Client: The target is bacterial GDP-mannose pyrophosphatase: MARKEIKKWTTLSSRYIIKRPWLTARVDEVQLPDGRINPEHYVLEYPDWVNVIAITTLGQMVMIRQYRHAVDDVLIELCAGVAEQGETPLQAAQRELLEETGYAGGTWHELMTIGQNPSICTNVTHCFLAQGVERVSEQCLDPGEDIEVLLMSEREVYGLLADNQMLQALMAAPLWRYFATRQSTPPKLGGVAEGRGSVPTGADAPTQGAHTPPSLRATSPNLGEELPL
The starting minibinder is: GLSNEKIVLQQIQSQVDIISARLGKPISKLSPGAAKLEALLKYYLAPGNTEDPDDEELRDIIQLFKQARKDYKKAIAAQ

Computed backbone of the complex, before any changes:
């Protein structure tokens, strides 16, 4: 089916109305394709953001818990942050994971790229999956950050999603992508040699039954997954 | 494949490279701690070196990196 062409607008002028390190807003005067002028279209300029689904060598998901002032609530989320000048999104995600949680290492894959609100926000979020991460240090938080690290099973995180308890769409979307991709993978054939026994990691909990847990071959020495703070 | 220790050190090295590029000079010029970090990364990541830092030394390297990032942020803010 041929689709009707939707034409872009023309920016006639722009001016910044707020330009601060943490908030940059401009107003654009734009001309629509039919020649009408909208003198007041607001745009928020953000650097790109990153987040990561980080899974430990024991199959637990590294989540964070923090206060979000705009909604006045304490939320459980993925580790996330801002890509700094000179960083690739991958480098930023690895740095944020290390700084916010003390976890690092593992094998990394880009999972998806998503926009938060493209009608007014200029940026995208780069979402990663990191498998086999380990705790290598204490948190190194910026001033004013108060972040609790939670090691949760895949079943527990899936439960948050299913119960509509993952408020931020930028966290929920990559997690739903992760779980949907696991469901589309054929069940591990019952290798008769293993006797069908599952390796009980948090990710292998039978709550989802048909969902693919982290690989049974991802076993590693137990390094103490509880956070001291 | 590489040990998890080497993977972490490579990730730190990639951040050090960003810092050096942004400063226009090696991080060793940033502080004595950054010079020690640079030397440790060169040692452990040298081609053919299979030696890994033990847990204590890895924590020390990460702490040097965290301090180098603080010093770097101060240096960039002063530009």

Consultant: Every structure and outcome here is a computed prediction, with no laboratory measurement behind it.

Client: Is the I12L variant predicted to bind more strongly than the starting design?

Consultant: Yes, stronger. In the binder's first helix, Ile12 has no stable target contact, whereas Leu12 just grazes target Leu98. Binder Gln11 also gains a hydrogen bond to the backbone of target Gln94, so the benefit may be partly indirect. This candidate becomes the parent sequence.

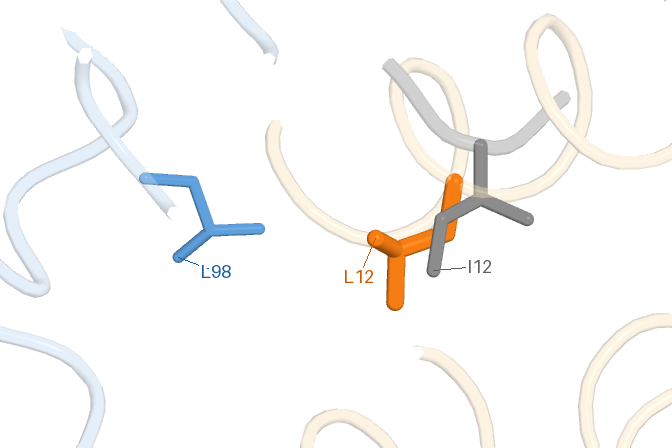
I12L beside target Leu98, with the old side chain gray, the new one orange and the target's residues blue. These views use one predicted model apiece and draw its polar contacts as dashes; the description keeps to bonds found in a majority of the models.

Client: What is the predicted verdict on R22Y: a help, a hindrance, or neither?

Consultant: A large hindrance. Arg22, in the binder's first helix, lies against target Gln85 and hydrogen-bonds to it. Tyrosine touches target Gln85 and Gly86, but bonds to the Gly86 backbone instead, apparently a poor exchange.

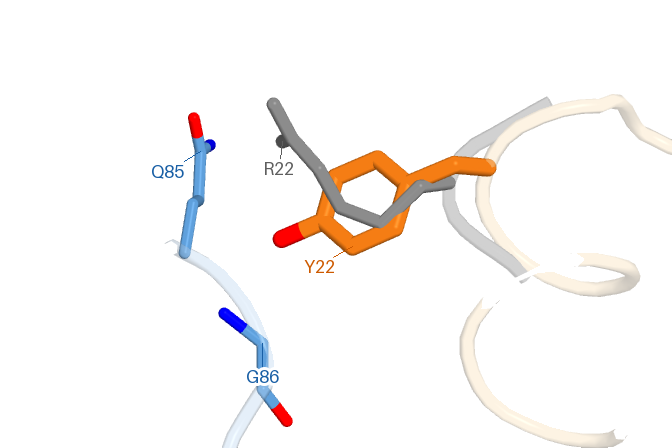
R22Y with target Gln85 and Gly86.

Client: In what direction, if any, would R22H move modelled binding?

Consultant: Sharply downward. Histidine still touches target Gln85 but makes no hydrogen bond, perhaps for lack of reach. Binder Val8 also loses contact with target Ala104, and binder Lys66 its bond to target Ser137.

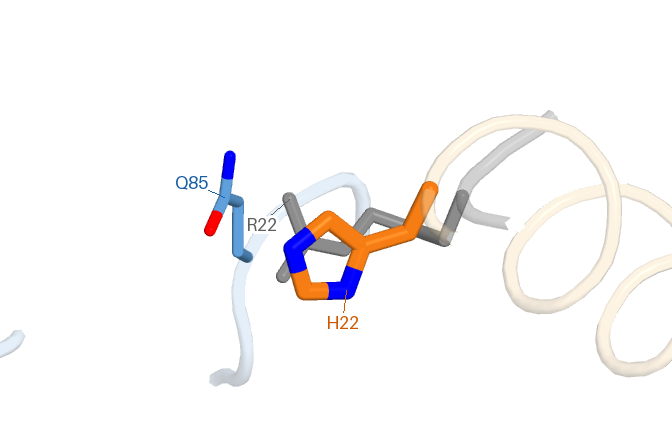
R22H beside target Gln85.

Client: In which direction does I62L push predicted binding?

Consultant: Downward. At this position in the binder's third helix, both side chains meet target Leu98, Val136 and Ser137. With leucine, however, the binder shifts, and its Gln11 and Lys66 lose their hydrogen bonds to the target. Moving the branch point outward may spoil the fit.

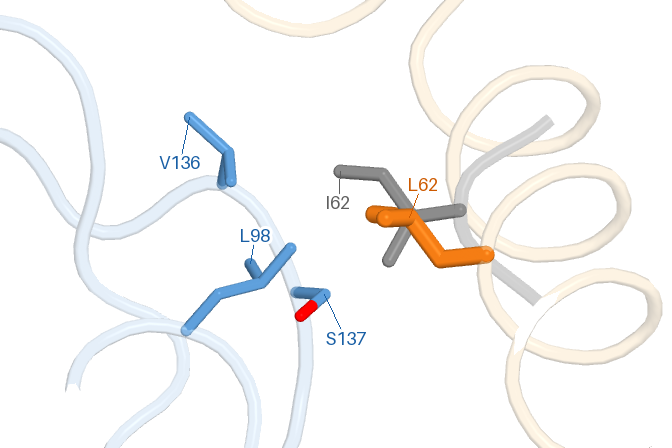
I62L among target Leu98, Val136 and Ser137.

Client: Would you label R69P a predicted gain, loss, or neutral for binding?

Consultant: A large loss. Arg69, in the binder's third helix, forms salt bridges with target Glu84 and Glu99 while resting against the like-charged target Arg95. The proline candidate has no reliable placement. Proline removes the charge and tends to disrupt helices, and either could be responsible.

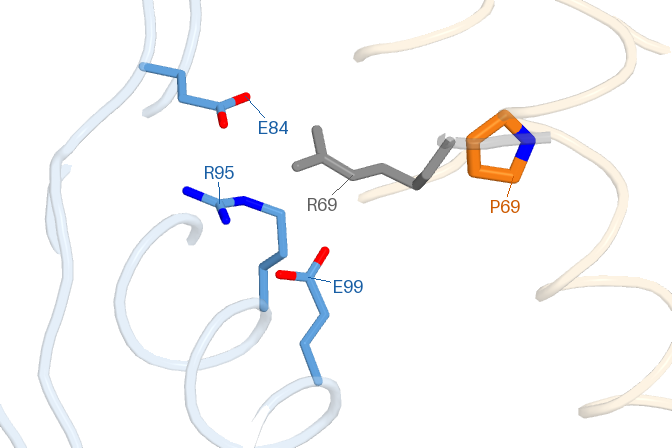
R69P with target Glu84, Arg95 and Glu99.

Client: Is I62V expected to bind more strongly than the parent sequence?

Consultant: Yes, stronger. Valine keeps the contacts with target Leu98, Val136 and Ser137. Binder Asn4 now nestles against target Glu134, binder Val8 reaches target Val136, and binder Gln11 switches its hydrogen bond from the target's Gln94 backbone to that of Gly105. Unlike leucine, valine preserves isoleucine's branching near the backbone, and its smaller size may let the first helix settle in. The parent sequence now carries I12L+I62V.

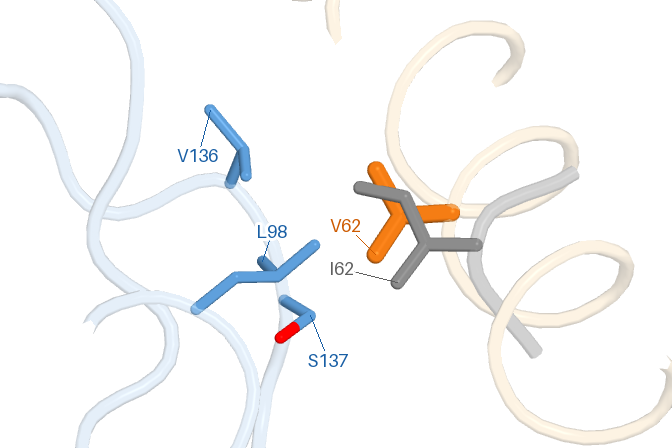
I62V among target Leu98, Val136 and Ser137.

Client: On this parent sequence, is R22Y a predicted help, hindrance, or neither?

Consultant: A hindrance. Binder Arg22's contact and hydrogen bond with target Gln85 disappear, and here tyrosine finds no lasting partner. A rigid ring seems less suited to this target loop than a long, flexible donor.

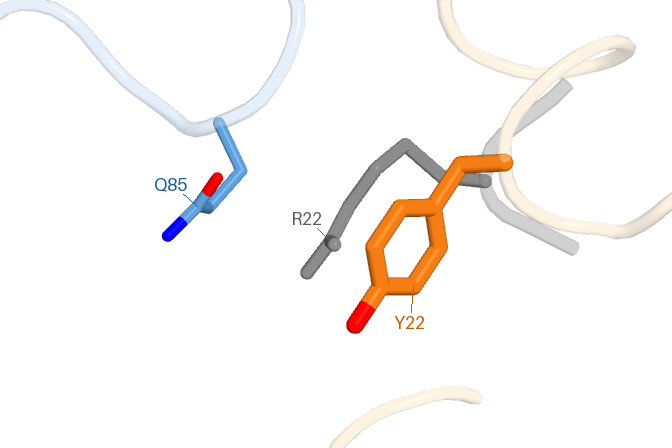
R22Y with target Gln85.

Client: Which way, if any, would F65Y move computed binding?

Consultant: Steeply downward. Phe65, in the binder's third helix, sits against target Leu98, while the tyrosine candidate cannot be placed with any confidence. Tyrosine adds only a hydroxyl, which may lack room or a polar partner at this hydrophobic contact.

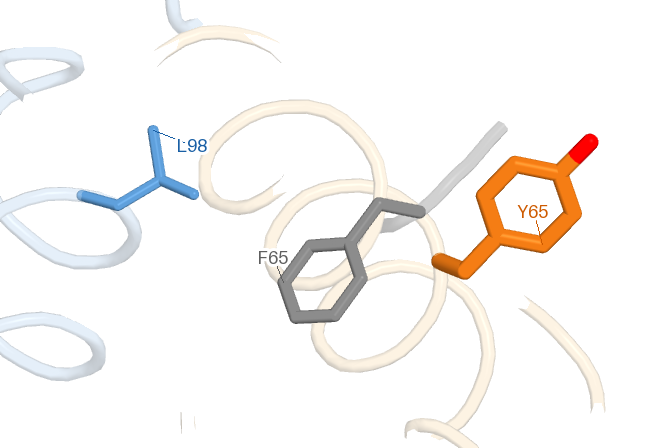
F65Y laid onto the parent sequence's pose, beside target Leu98.

Client: In which direction does Q15N push predicted binding?

Consultant: Downward. Gln15, in the binder's first helix, hydrogen-bonds to target Glu87 and the Gln91 backbone, and leans on target Arg95. Asparagine retains only the Glu87 bond. It offers the same amide, but is probably too short to reach the others.

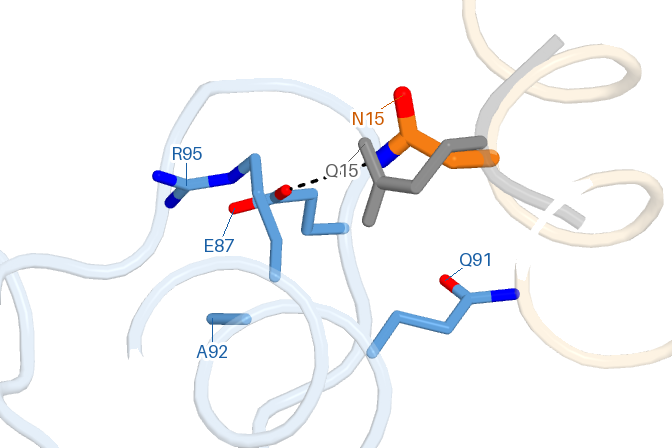
Q15N with target Glu87, Gln91, Ala92 and Arg95.

Client: Does K25E count as a gain, a loss, or neutral for modelled binding?

Consultant: Neutral. Neither lysine nor glutamate keeps up any contact with the target from this binder loop, which likely explains why reversing the charge matters so little. The parent sequence keeps Lys25.

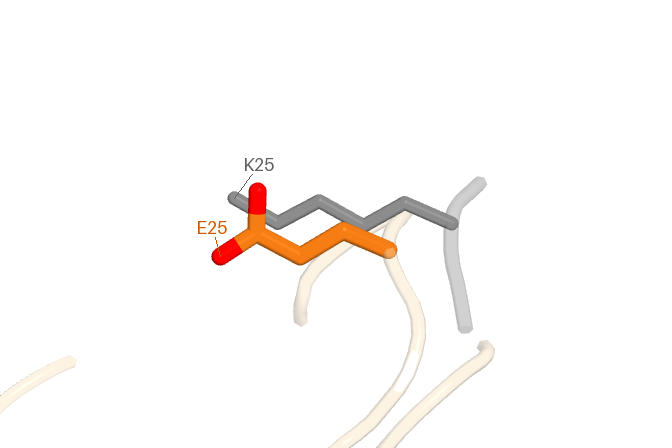
K25E, with no target residue close enough to be drawn.

Client: Is the V8I variant predicted to be a stronger binder than the parent sequence?

Consultant: No, about equivalent. Val8, in the binder's first helix, touches target Ala104 and Val136, and the larger isoleucine adds target Gly105. Binder Asn4 gains a hydrogen bond to the target's Gly132 backbone, but binder Leu58 loses touch with target Val136. These changes may cancel out, and Val8 stays.

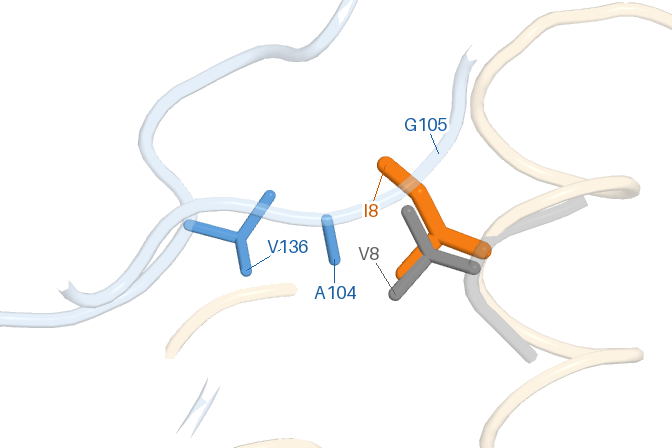
V8I among target Ala104, Gly105 and Val136.

Client: What is your verdict on Q15R for expected binding: a help, a hindrance, or neither?

Consultant: A large hindrance. Where glutamine bonds to target Glu87 and the Gln91 backbone, arginine leaves the binder without a dependable position. It is longer and would bring a positive charge near target Arg95, so crowding or repulsion is plausible. Together with Q15N, this suggests a site sized for glutamine.

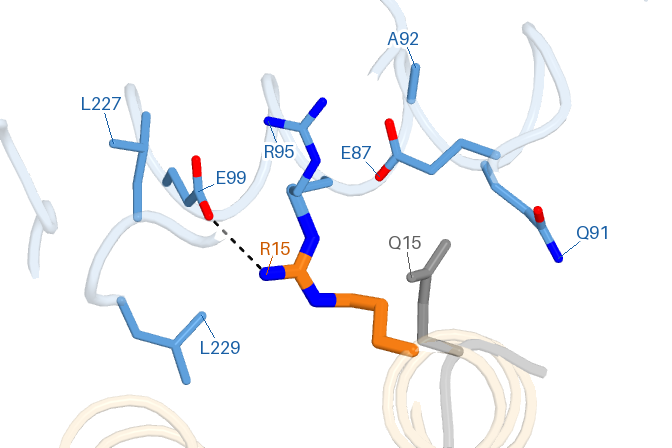
Q15R with target residues including Glu87, Gln91, Arg95 and Glu99.

Client: In what direction, if any, would L58W move predicted binding?

Consultant: Far downward. Both leucine and tryptophan meet target Val136 from the binder's third helix, but with tryptophan the binder moves. Its Phe65 picks up target Arg95 and its Lys66 target Glu99, while its Asn4 loses a hydrogen bond to the target's Gly106 backbone and its packing against Glu134. Binder Ile7 also leaves target Gly105. The bulky ring may lever the start of the first helix away.

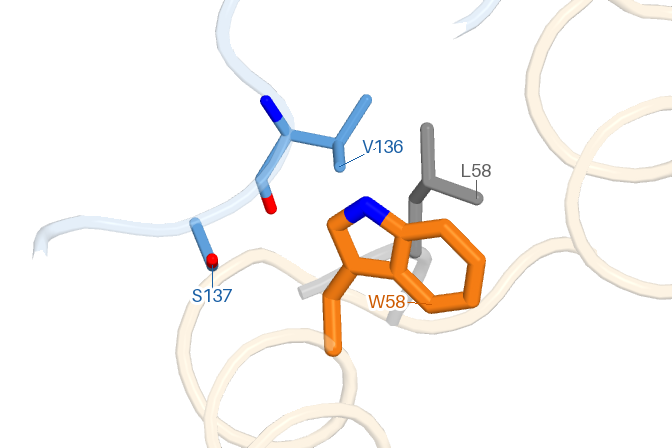
L58W beside target Val136 and Ser137.

Client: Which way does K66F push computed binding?

Consultant: Upward. Lys66, in the binder's third helix, hydrogen-bonds to target Ser137, whereas phenylalanine lies against target Leu98, Glu99 and Cys140. Covering this partly hydrophobic patch seems to outweigh the lost bond, even though binder Asn4 also gives up its bond to target Glu134, and binder Val62 its contact with target Val136. The substitution joins the parent sequence.

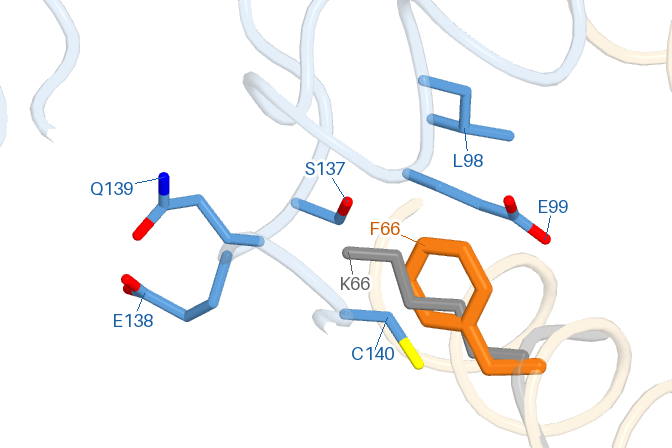
K66F with target residues including Leu98, Glu99, Ser137 and Cys140.

Client: How would you label L58M for predicted binding: gain, loss, or neutral?

Consultant: Neutral. Methionine rests on target Val136 as leucine does, and binder Asn4 regains its hydrogen bond to target Glu134 without clear benefit. A flexible chain of about leucine's size probably fits where tryptophan is too bulky. The parent sequence keeps Leu58.

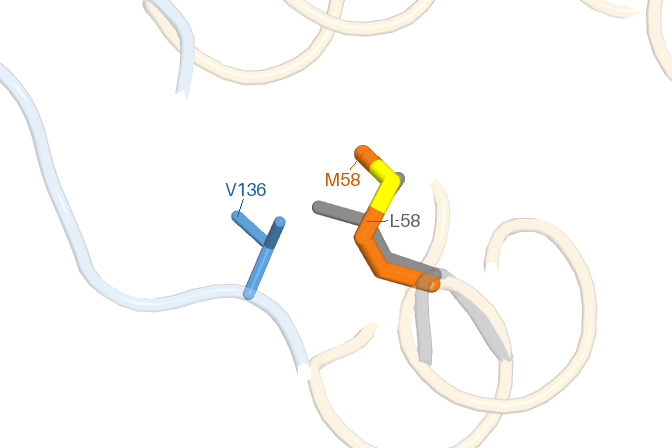
L58M beside target Val136.

Client: Which candidate is best overall?

Consultant: The one carrying I12L+I62V+K66F, predicted to bind far better than the start, with a confidently modelled interface. Its sequence is: GLSNEKIVLQQLQSQVDIISARLGKPISKLSPGAAKLEALLKYYLAPGNTEDPDDEELRDIVQLFFQARKDYKKAIAAQ

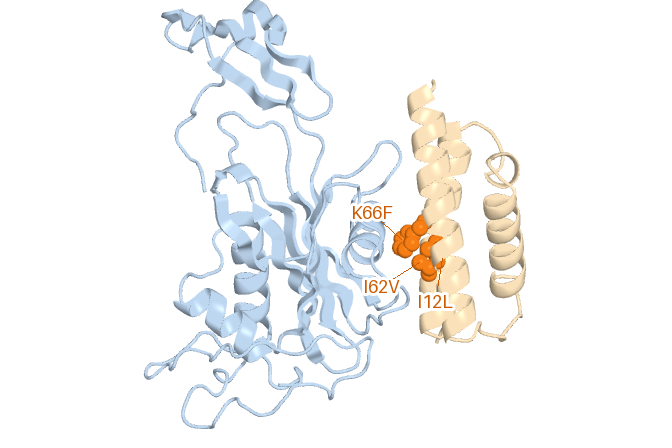
The whole final complex, with the target pale blue, the binder pale orange and the I12L+I62V+K66F side chains as orange spheres.

Client: What does this target want from a binder?

Consultant: The predictions favor hydrophobic side chains from the binder's third helix around target Leu98 and Val136: leucine or methionine at 58, a small branched valine at 62, and phenylalanines at 65 and 66. The first helix adds valine or isoleucine at 8 and leucine at 12. Alongside, they favor polar binder residues with suitable reach: Gln15 for target Glu87 and Gln91, Arg22 for target Gln85, and Arg69 for target Glu84 and Glu99.

They disfavor tyrosine or histidine at binder position 22, asparagine or arginine at 15, tryptophan at 58 and proline at 69. Even conservative substitutions, leucine at 62 or tyrosine at 65, are predicted to weaken binding.